The target is a DUF2158 domain-containing protein, a member of a family of unknown function. Its binding site spans several strands, an acidic loop and the edge of a helix. The binder is a nanobody, numbered sequentially along its chain, as is the target.

Target sequence: MSDPKLLDSKNQVVALGDIVRVVTLSKKFIKSFPEEERILIESMIGNFFKVMAIDEEGQPCVMREWHDEHGLLQTHVIALDPEEMEKI

Starting nanobody: QVQLQESGGGLVQPGGSLRLSCAASGSSIIGLVVGWYRQAPGKQREPVAISYTNGSTNYAEPVKGRFTISRDNAQNKVYLQMNSLKPEDTAVYYCWLLDKPRRYGSWGQGTQVTVSS

Folding the sequences together gives this model.
Amino acid sequence: MSDPKLLDSKNQVVALGDIVRVVTLSKKFIKSFPEEERILIESMIGNFFKVMAIDEEGQPCVMREWHDEHGLLQTHVIALDPEEMEKI
Amino acid sequence: QVQLQESGGGLVQPGGSLRLSCAASGSSIIGLVVGWYRQAPGKQREPVAISYTNGSTNYAEPVKGRFTISRDNAQNKVYLQMNSLKPEDTAVYYCWLLDKPRRYGSWGQGTQVTVSS
């Protein structure tokens, strides 16, 4: 049986390199980010991301790239719960 | 603030081998998740190999059995041994580490690997 943390909202196995749609993110999670970054995190909902890592707890992680006020590339790394994603 | 610098890329024939190095400065890699990613022209950056703090690793399907990620904590370096190289492995390879509790990642500048006759 697959590790429950590696399943998506439709009970499909999620692996490194798969494409997932971010279905939902909790308001508590979004508010844990600095205020100026929250709209970027919210914008992930409904969009498609490649699973870029599996964390040490077995959760699929996606990444959102953005450029800060100095023009430097920054990357949010977001671990997803099963209910938060749907594998394509 | 951590700085990452890749080296070891180059031109190699199909079936050949290369060893990429990533020198980290500004912080120890001990206790950090590190990895290698690649980006071919016109494609999105994709994961290649990830080394976790507990010693486990994860590899993308196209490279399993051919590539090996490793660390040298004493020299603060991460390596990618690439064997049995194929033309489809041609890409810029980036070193990566997780900068804070898995919410921010940091990238190196990249090193070009070209596999061609």

All structures and effects on binding here are computed, not measured. Each mutant is built on the baseline, the best design so far, and compared with it.

Binder Ile50 and Thr53, in CDR2, touch target Ala53 and Glu56 respectively, while Gly105 in CDR3 makes a backbone hydrogen bond with target Thr75. Would I50V+T53K+G105K be worth keeping?

Prediction: No, binding declines. The mutant has no reliable docked position. Two long lysines may crowd places that held small residues, though no single substitution can be blamed.

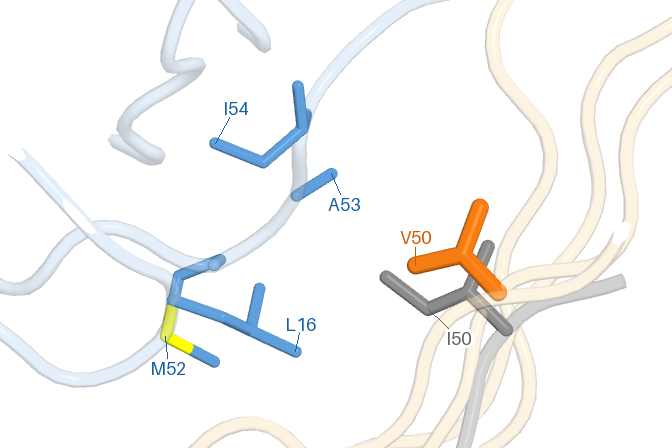
I50V near target Leu16, Met52, Ala53 and Ile54, with the old side chain gray, the new one orange and the target blue. Each close-up shows one of several predicted models, with close polar atoms joined by dashes; the text follows the consensus of the predictions, so the two can differ.

In CDR3, Arg102 rests on target Asp55. Arg103 hydrogen-bonds to target Ser32, lies against Phe33 and pairs backbones with Val77. Is R102L+R103E at least as good as the baseline?

Prediction: No, it falls short. No dependable complex emerges. Glutamate probably cannot replace the long arginine's contacts with the target helix.

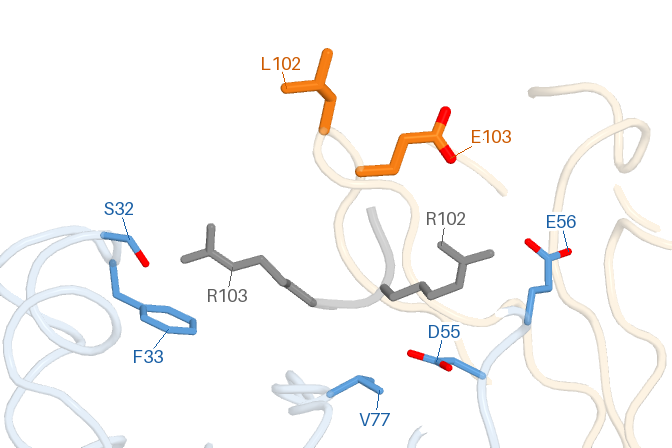
R102L+R103E overlaid on the baseline pose, near target Ser32, Phe33, Asp55 and Val77.

In CDR3, Trp96 lies on target Met63, and Tyr104 touches target His76 and hydrogen-bonds to Glu37. Does W96M+Y104S retain, exceed or fall short of baseline binding?

Prediction: It retains it. Binder Met96 keeps the nonpolar contact with target Met63, while Ser104 only grazes target Thr75. The tyrosine's contacts appear dispensable, but with no gain the baseline stays.

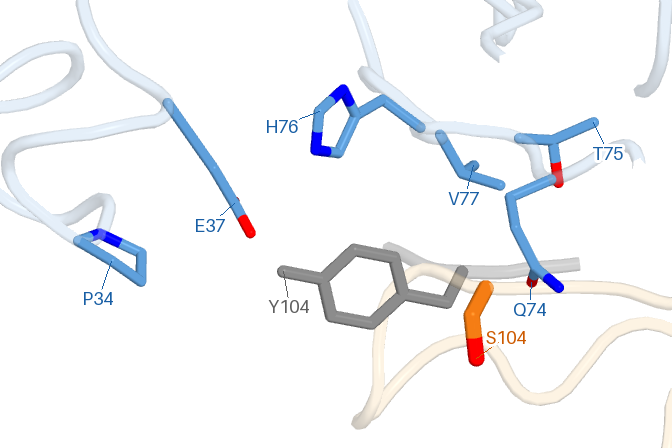
Y104S near target Glu37, Thr75 and His76.

Binder Thr53 hydrogen-bonds to target Glu56 through both backbone and side chain, and Tyr104 reaches target Glu37 and His76. Would T53S+Y104T be worth adopting?

Prediction: Not especially; binding barely changes. The nanobody shifts, leaving Ser53 without a lasting contact and placing Thr104 against target Phe29 and Phe33. Binder Lys100 gains a salt bridge with target Glu57, while Tyr37 loses target Met52. These changes may cancel, and the baseline stays.

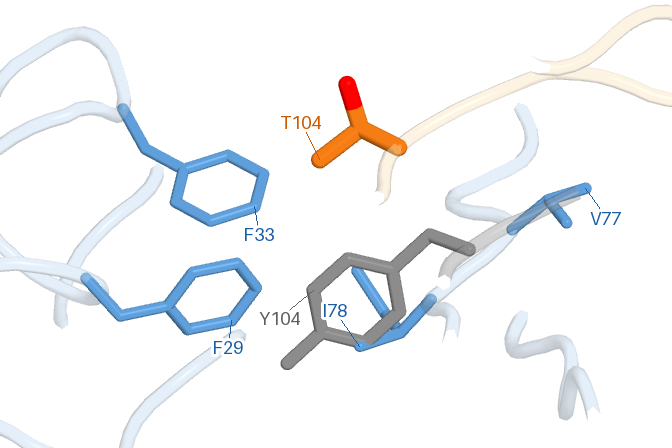
Y104T near target Phe29 and Phe33, with the old binder overlaid on the new pose.

In CDR2, Tyr52 lies along target Ile54, Asp55 and Glu56, bonding to the Ile54 backbone, and its neighbor Thr53 holds target Glu56. Does Y52E+T53P match or beat the baseline?

Prediction: No, it falls short. Its placement is uncertain. Glutamate probably repels the acidic loop, and proline has neither a backbone NH nor a hydroxyl to offer it.

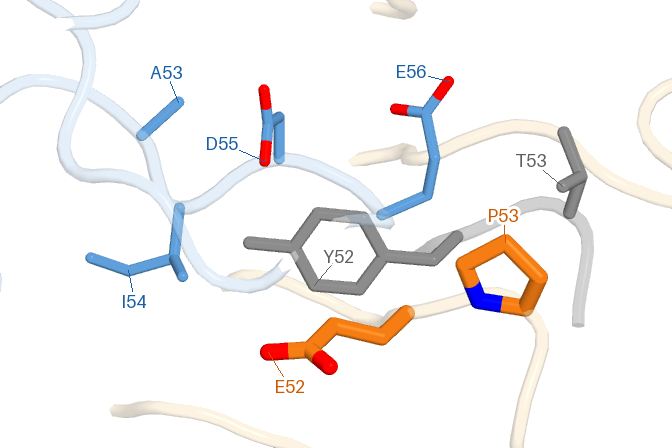
Y52E+T53P near target Ile54, Asp55 and Glu56.

Val33 in CDR1 grazes target Glu56. In CDR3, Leu98 touches target Val77, and Lys100 has no lasting contact. How does V33T+L98Y+K100Q compare with the baseline?

Prediction: It exceeds it and becomes the baseline. Binder Thr33 hydrogen-bonds to target Glu56, and Tyr98 keeps the contact with target Val77. Binder Gln100 settles against target Asp55 and Glu56, bonding to the latter's backbone. The added polar contacts plausibly help, though the three substitutions share the credit.

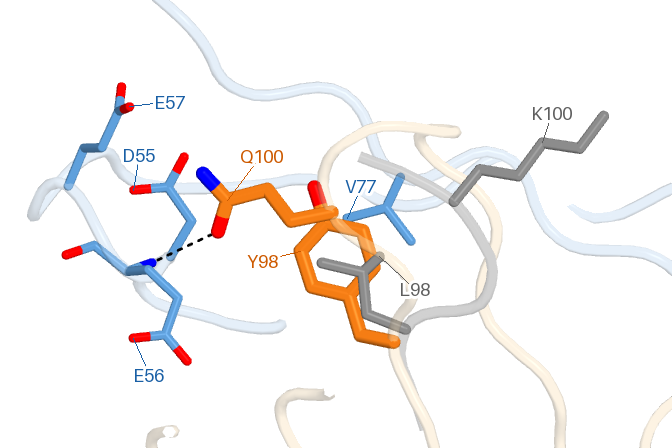
K100Q+L98Y near target Asp55, Glu56, Glu57 and Val77, with the old binder overlaid on the new pose.

Binder Tyr52 lines the target's acidic loop, Tyr98 meets target Val77, and Gly105 pairs backbones with target Thr75. Should Y52I+Y98W+G105H be kept?

Prediction: No, binding declines sharply. No credible pose is found. Isoleucine cannot make a side-chain hydrogen bond to the loop, and the two bulkier CDR3 residues may fit poorly.

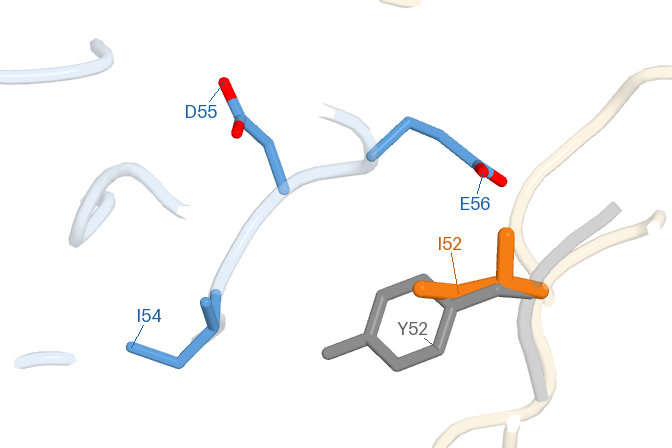
Y52I overlaid on the baseline pose, near target Ile54, Asp55 and Glu56.

Neither Gly31 nor Leu32, in CDR1, makes lasting contact with the target. Is G31S+L32Y at least as good as the baseline?

Prediction: Yes, it surpasses it and is carried forward. Neither new residue holds a contact either, so the interface does not explain the gain. An effect on the shape of CDR1 is possible.

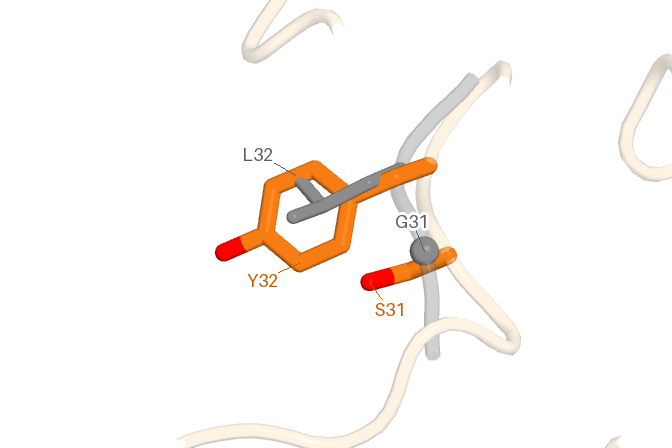
G31S+L32Y, with no target residue close enough to be drawn.

Asn54 in CDR2 brushes target Glu56, and binder Trp96 now covers target Ala53 and Met63. Does N54W+W96V retain, exceed or fall short of baseline binding?

Prediction: It falls far short. The mutant cannot be placed reliably. Valine may be too short to cover a patch that tryptophan and methionine both reach, and the new tryptophan may crowd the acidic loop.

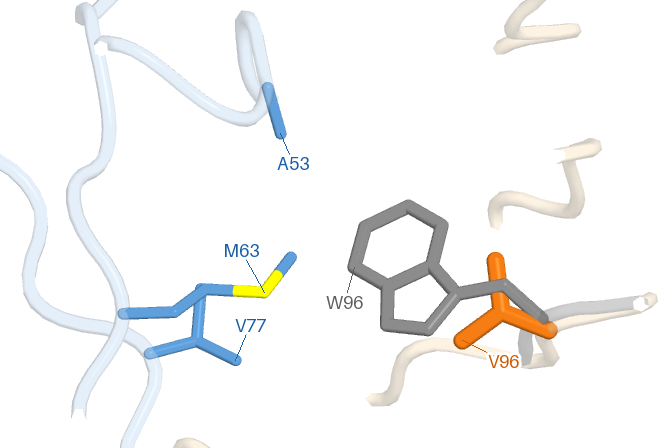
W96V overlaid on the baseline pose, near target Ala53, Met63 and Val77.

Binder Thr53 bonds to target Glu56, while Gln100 touches target Asp55 and bonds to Glu57 and the Glu56 backbone. Would T53Y+Q100Y be worth keeping?

Prediction: No, binding drops steeply. No convincing complex forms. Two large rings probably cannot reproduce the close hydrogen bonding around this loop.

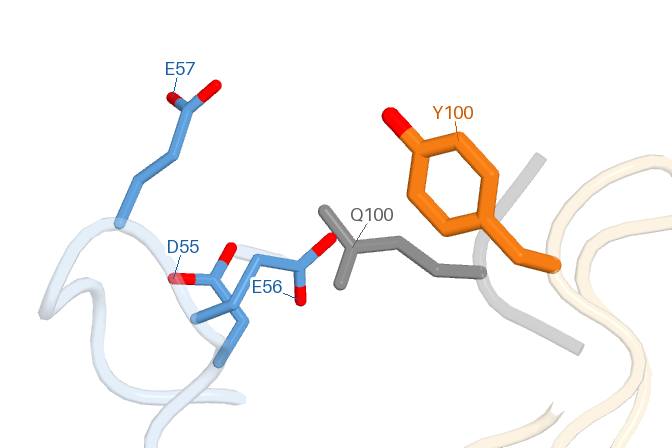
Q100Y near target Asp55, Glu56 and Glu57.

Binder Tyr52 lies along the acidic loop, and Arg103 holds target Ser32, Phe33 and Val77. Does Y52N+R103K match or beat the baseline?

Prediction: No, it falls short. The nanobody shifts, and Asn52 only skims target Glu56. Binder Lys103 moves to target Gln59 and Ala79 and forms a salt bridge with Asp81, while framework Tyr37 loses target Met52 and Met63. Keeping a positive charge at 103 seems insufficient to preserve the pose, although the shorter residue at 52 may also be responsible.

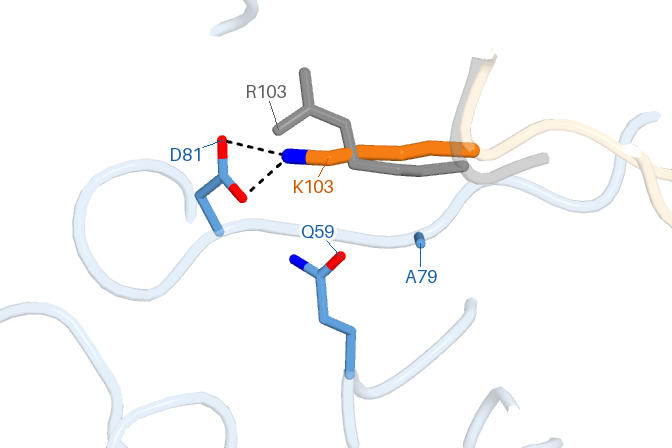
R103K near target Gln59, Ala79 and Asp81, with the old binder overlaid on the new pose.

Binder Tyr98 rests on target Val77, the residue whose backbone pairs with binder Arg103. Where does Y98D+R103Y stand against the baseline?

Prediction: It falls far short. The docking is unreliable. Aspartate puts a charge beside a nonpolar valine, and tyrosine may not reproduce arginine's hold on the helix.

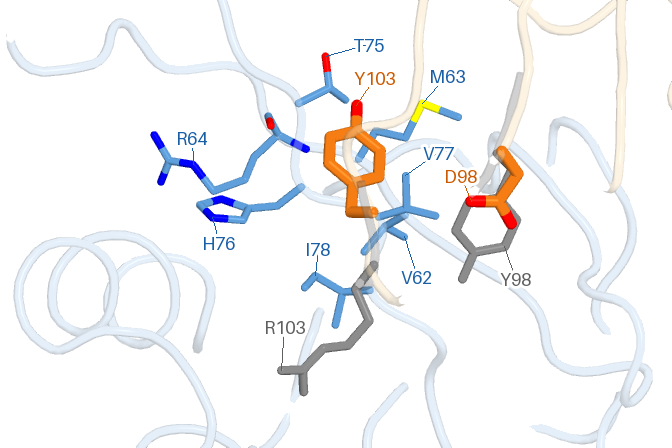
Y98D+R103Y overlaid on the baseline pose, near target Met63, Thr75, His76 and Val77.

Binder Tyr52 still spans target Ile54 to Glu56, while Arg102 by now has no lasting contact. Would Y52R+R102E be worth adopting?

Prediction: Yes, binding improves, and this becomes the baseline. Binder Arg52 covers the same three target residues and hydrogen-bonds to the Asp55 backbone, while Glu102 makes no steady contact. Binder Asn58 gains target Ile54, though Tyr104 and Gly105 lose their hydrogen bonds. A long, positive side chain plausibly suits the acidic loop, but its effect is not isolated.

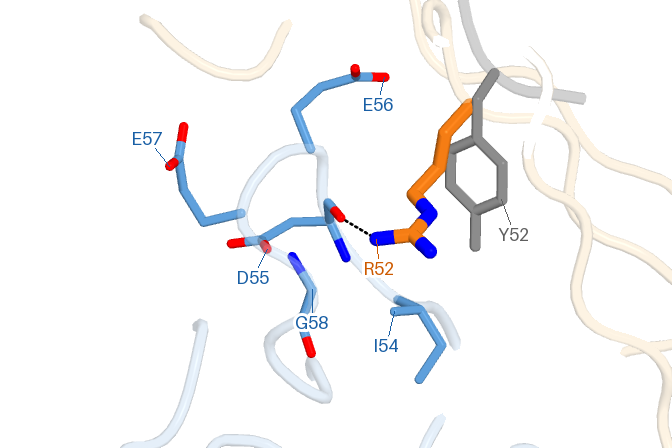
Y52R near target Ile54, Asp55, Glu56 and Glu57.

Binder Thr33 hydrogen-bonds to target Glu56, and Arg103 retains target Ser32, Phe33 and Val77. Is T33N+R103Y at least as good as the baseline?

Prediction: No, it falls well below. No trustworthy pose results. Asparagine may misplace the bond to the loop, and the arginine's side-chain contacts are again at risk.

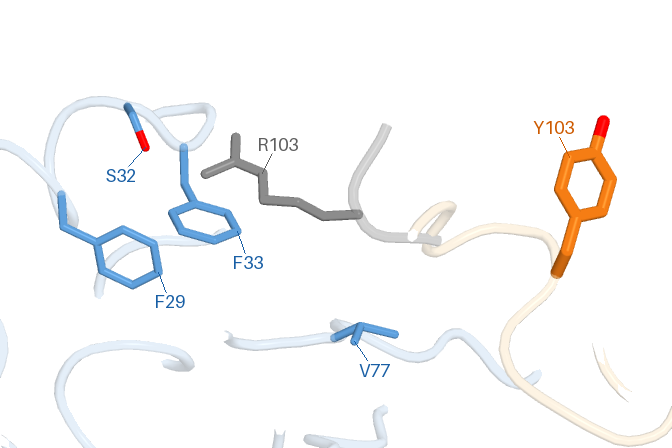
R103Y overlaid on the baseline pose, near target Phe29, Ser32, Phe33 and Val77.

Binder Thr33 bonds to target Glu56, and Ile50 now sits against target Leu16 and Ala53. Does T33R+I50L retain, exceed or fall short of baseline binding?

Prediction: It falls far short. The binder finds no settled position. Arginine's charge suits the loop, but its length may not, and leucine's different branching may disturb the nonpolar fit.

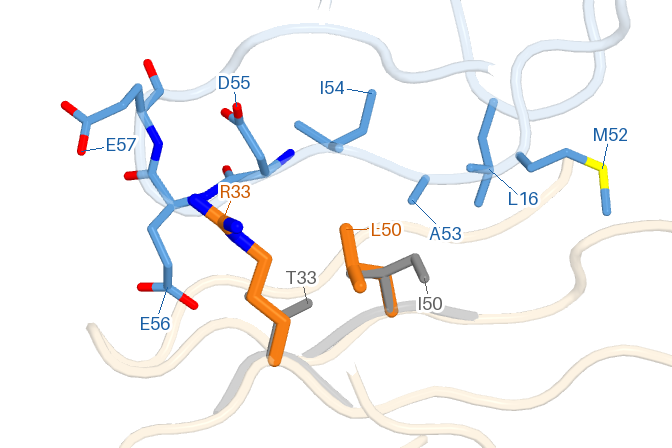
T33R+I50L overlaid on the baseline pose, near target Leu16, Ala53 and Glu56.

Binder Thr33 and Thr53 both hydrogen-bond to target Glu56. Should T33Q+T53K be kept?

Prediction: No, binding declines sharply. The complex is poorly defined. Both new side chains can donate hydrogen bonds, so the likelier problem is their length next to a glutamate held at close range.

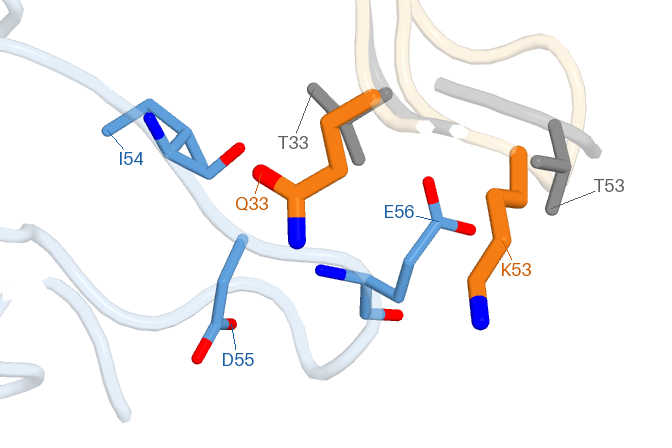
T33Q+T53K overlaid on the baseline pose, near target Ile54, Asp55 and Glu56.

Binder Asn54 brushes target Glu56, Trp96 covers target Ala53 and Met63, and Arg103 reaches the target helix. Does N54S+W96Y+R103Y match or beat the baseline?

Prediction: No, it falls well below. No pose is dependable. Every mutant carrying R103Y has fared this way, which casts suspicion on it without clearing its companions.

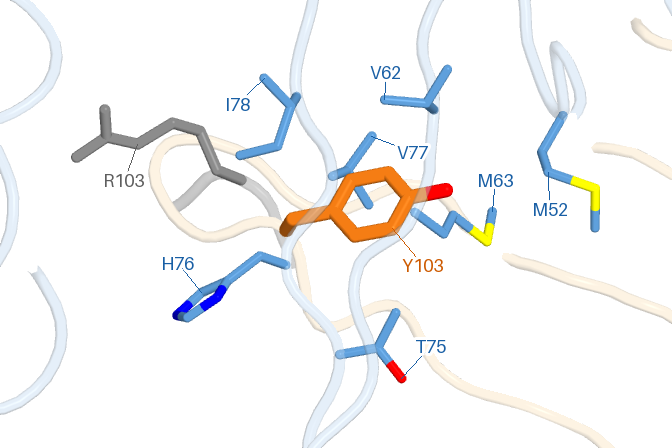
R103Y overlaid on the baseline pose, near target Met63, Thr75, His76 and Val77.

Binder Tyr32 now grazes target Glu56. In CDR2, Asn58 touches target Ile54, and Tyr59 just reaches target Leu16. How does Y32F+N58R+Y59E compare with the baseline?

Prediction: It falls far short. The mutant has no clear docked position. Such light contacts hardly explain so large a loss, though two new charges near nonpolar target residues may contribute.

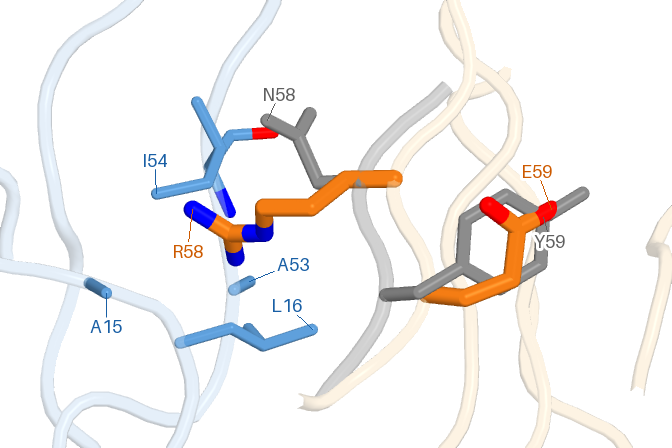
N58R+Y59E overlaid on the baseline pose, near target Leu16, Ala53 and Ile54.

Binder Thr53 still bonds to target Glu56, while Tyr104 now only skims target Gln74 and Thr75. Would T53S+Y104T be worth adopting on this baseline?

Prediction: Yes, binding improves, and the pair is kept. Binder Ser53 preserves both hydrogen bonds to target Glu56, and Thr104 bonds to the target Thr75 backbone. Binder Thr33 adds a backbone bond to target Glu56, and Tyr98 gains target Asp55. The same pair was neutral earlier, perhaps because Tyr104 then had more to lose and the acidic loop was less firmly held.

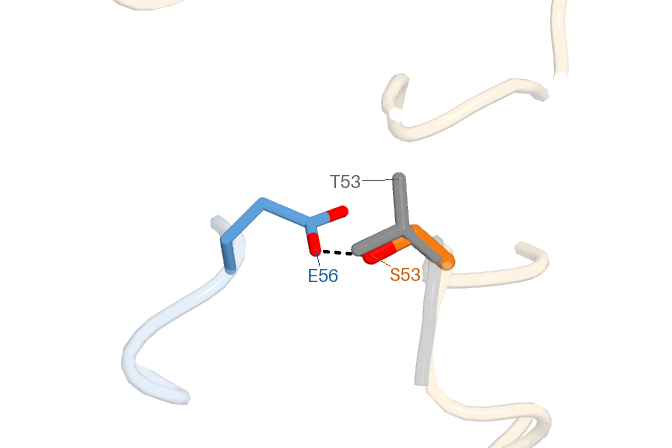
T53S near target Glu56.

This mutant is the best design overall and is predicted to bind far better than the start, with a confidently modelled interface. It carries G31S+L32Y+V33T+Y52R+T53S+L98Y+K100Q+R102E+Y104T.

Final nanobody: QVQLQESGGGLVQPGGSLRLSCAASGSSIISYTVGWYRQAPGKQREPVAISRSNGSTNYAEPVKGRFTISRDNAQNKVYLQMNSLKPEDTAVYYCWLYDQPERTGSWGQGTQVTVSS

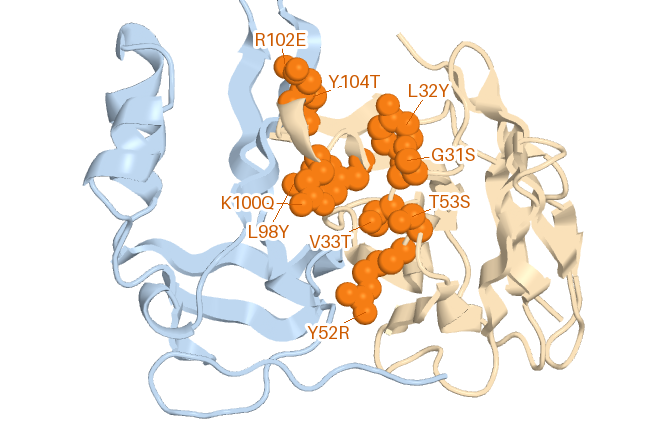
The final complex, with the target pale blue, the binder pale orange and the side chains that differ from the start as orange spheres.

The predictions favor surrounding the target's acidic loop, above all Glu56, with hydrogen-bonding partners. On the binder, that means small hydroxyl residues at 33 and 53, glutamine at 100 and a long side chain at 52, with arginine there in the best design. They also favor covering the target's nonpolar Leu16, Met52, Ala53, Met63 and Val77 with binder Tyr37, Pro47, Ile50, Tyr98, Trp107 and a large nonpolar residue at 96. Binder Arg103 links the target helix to the Val77 strand, and a small hydroxyl residue suffices at 104.

The predictions disfavor longer side chains at binder positions 33 and 53, proline at 53, short or acidic residues at 52, and replacing Ile50, Arg103 or Gly105. Because the substitutions were all tested in groups, each single-position preference remains an inference.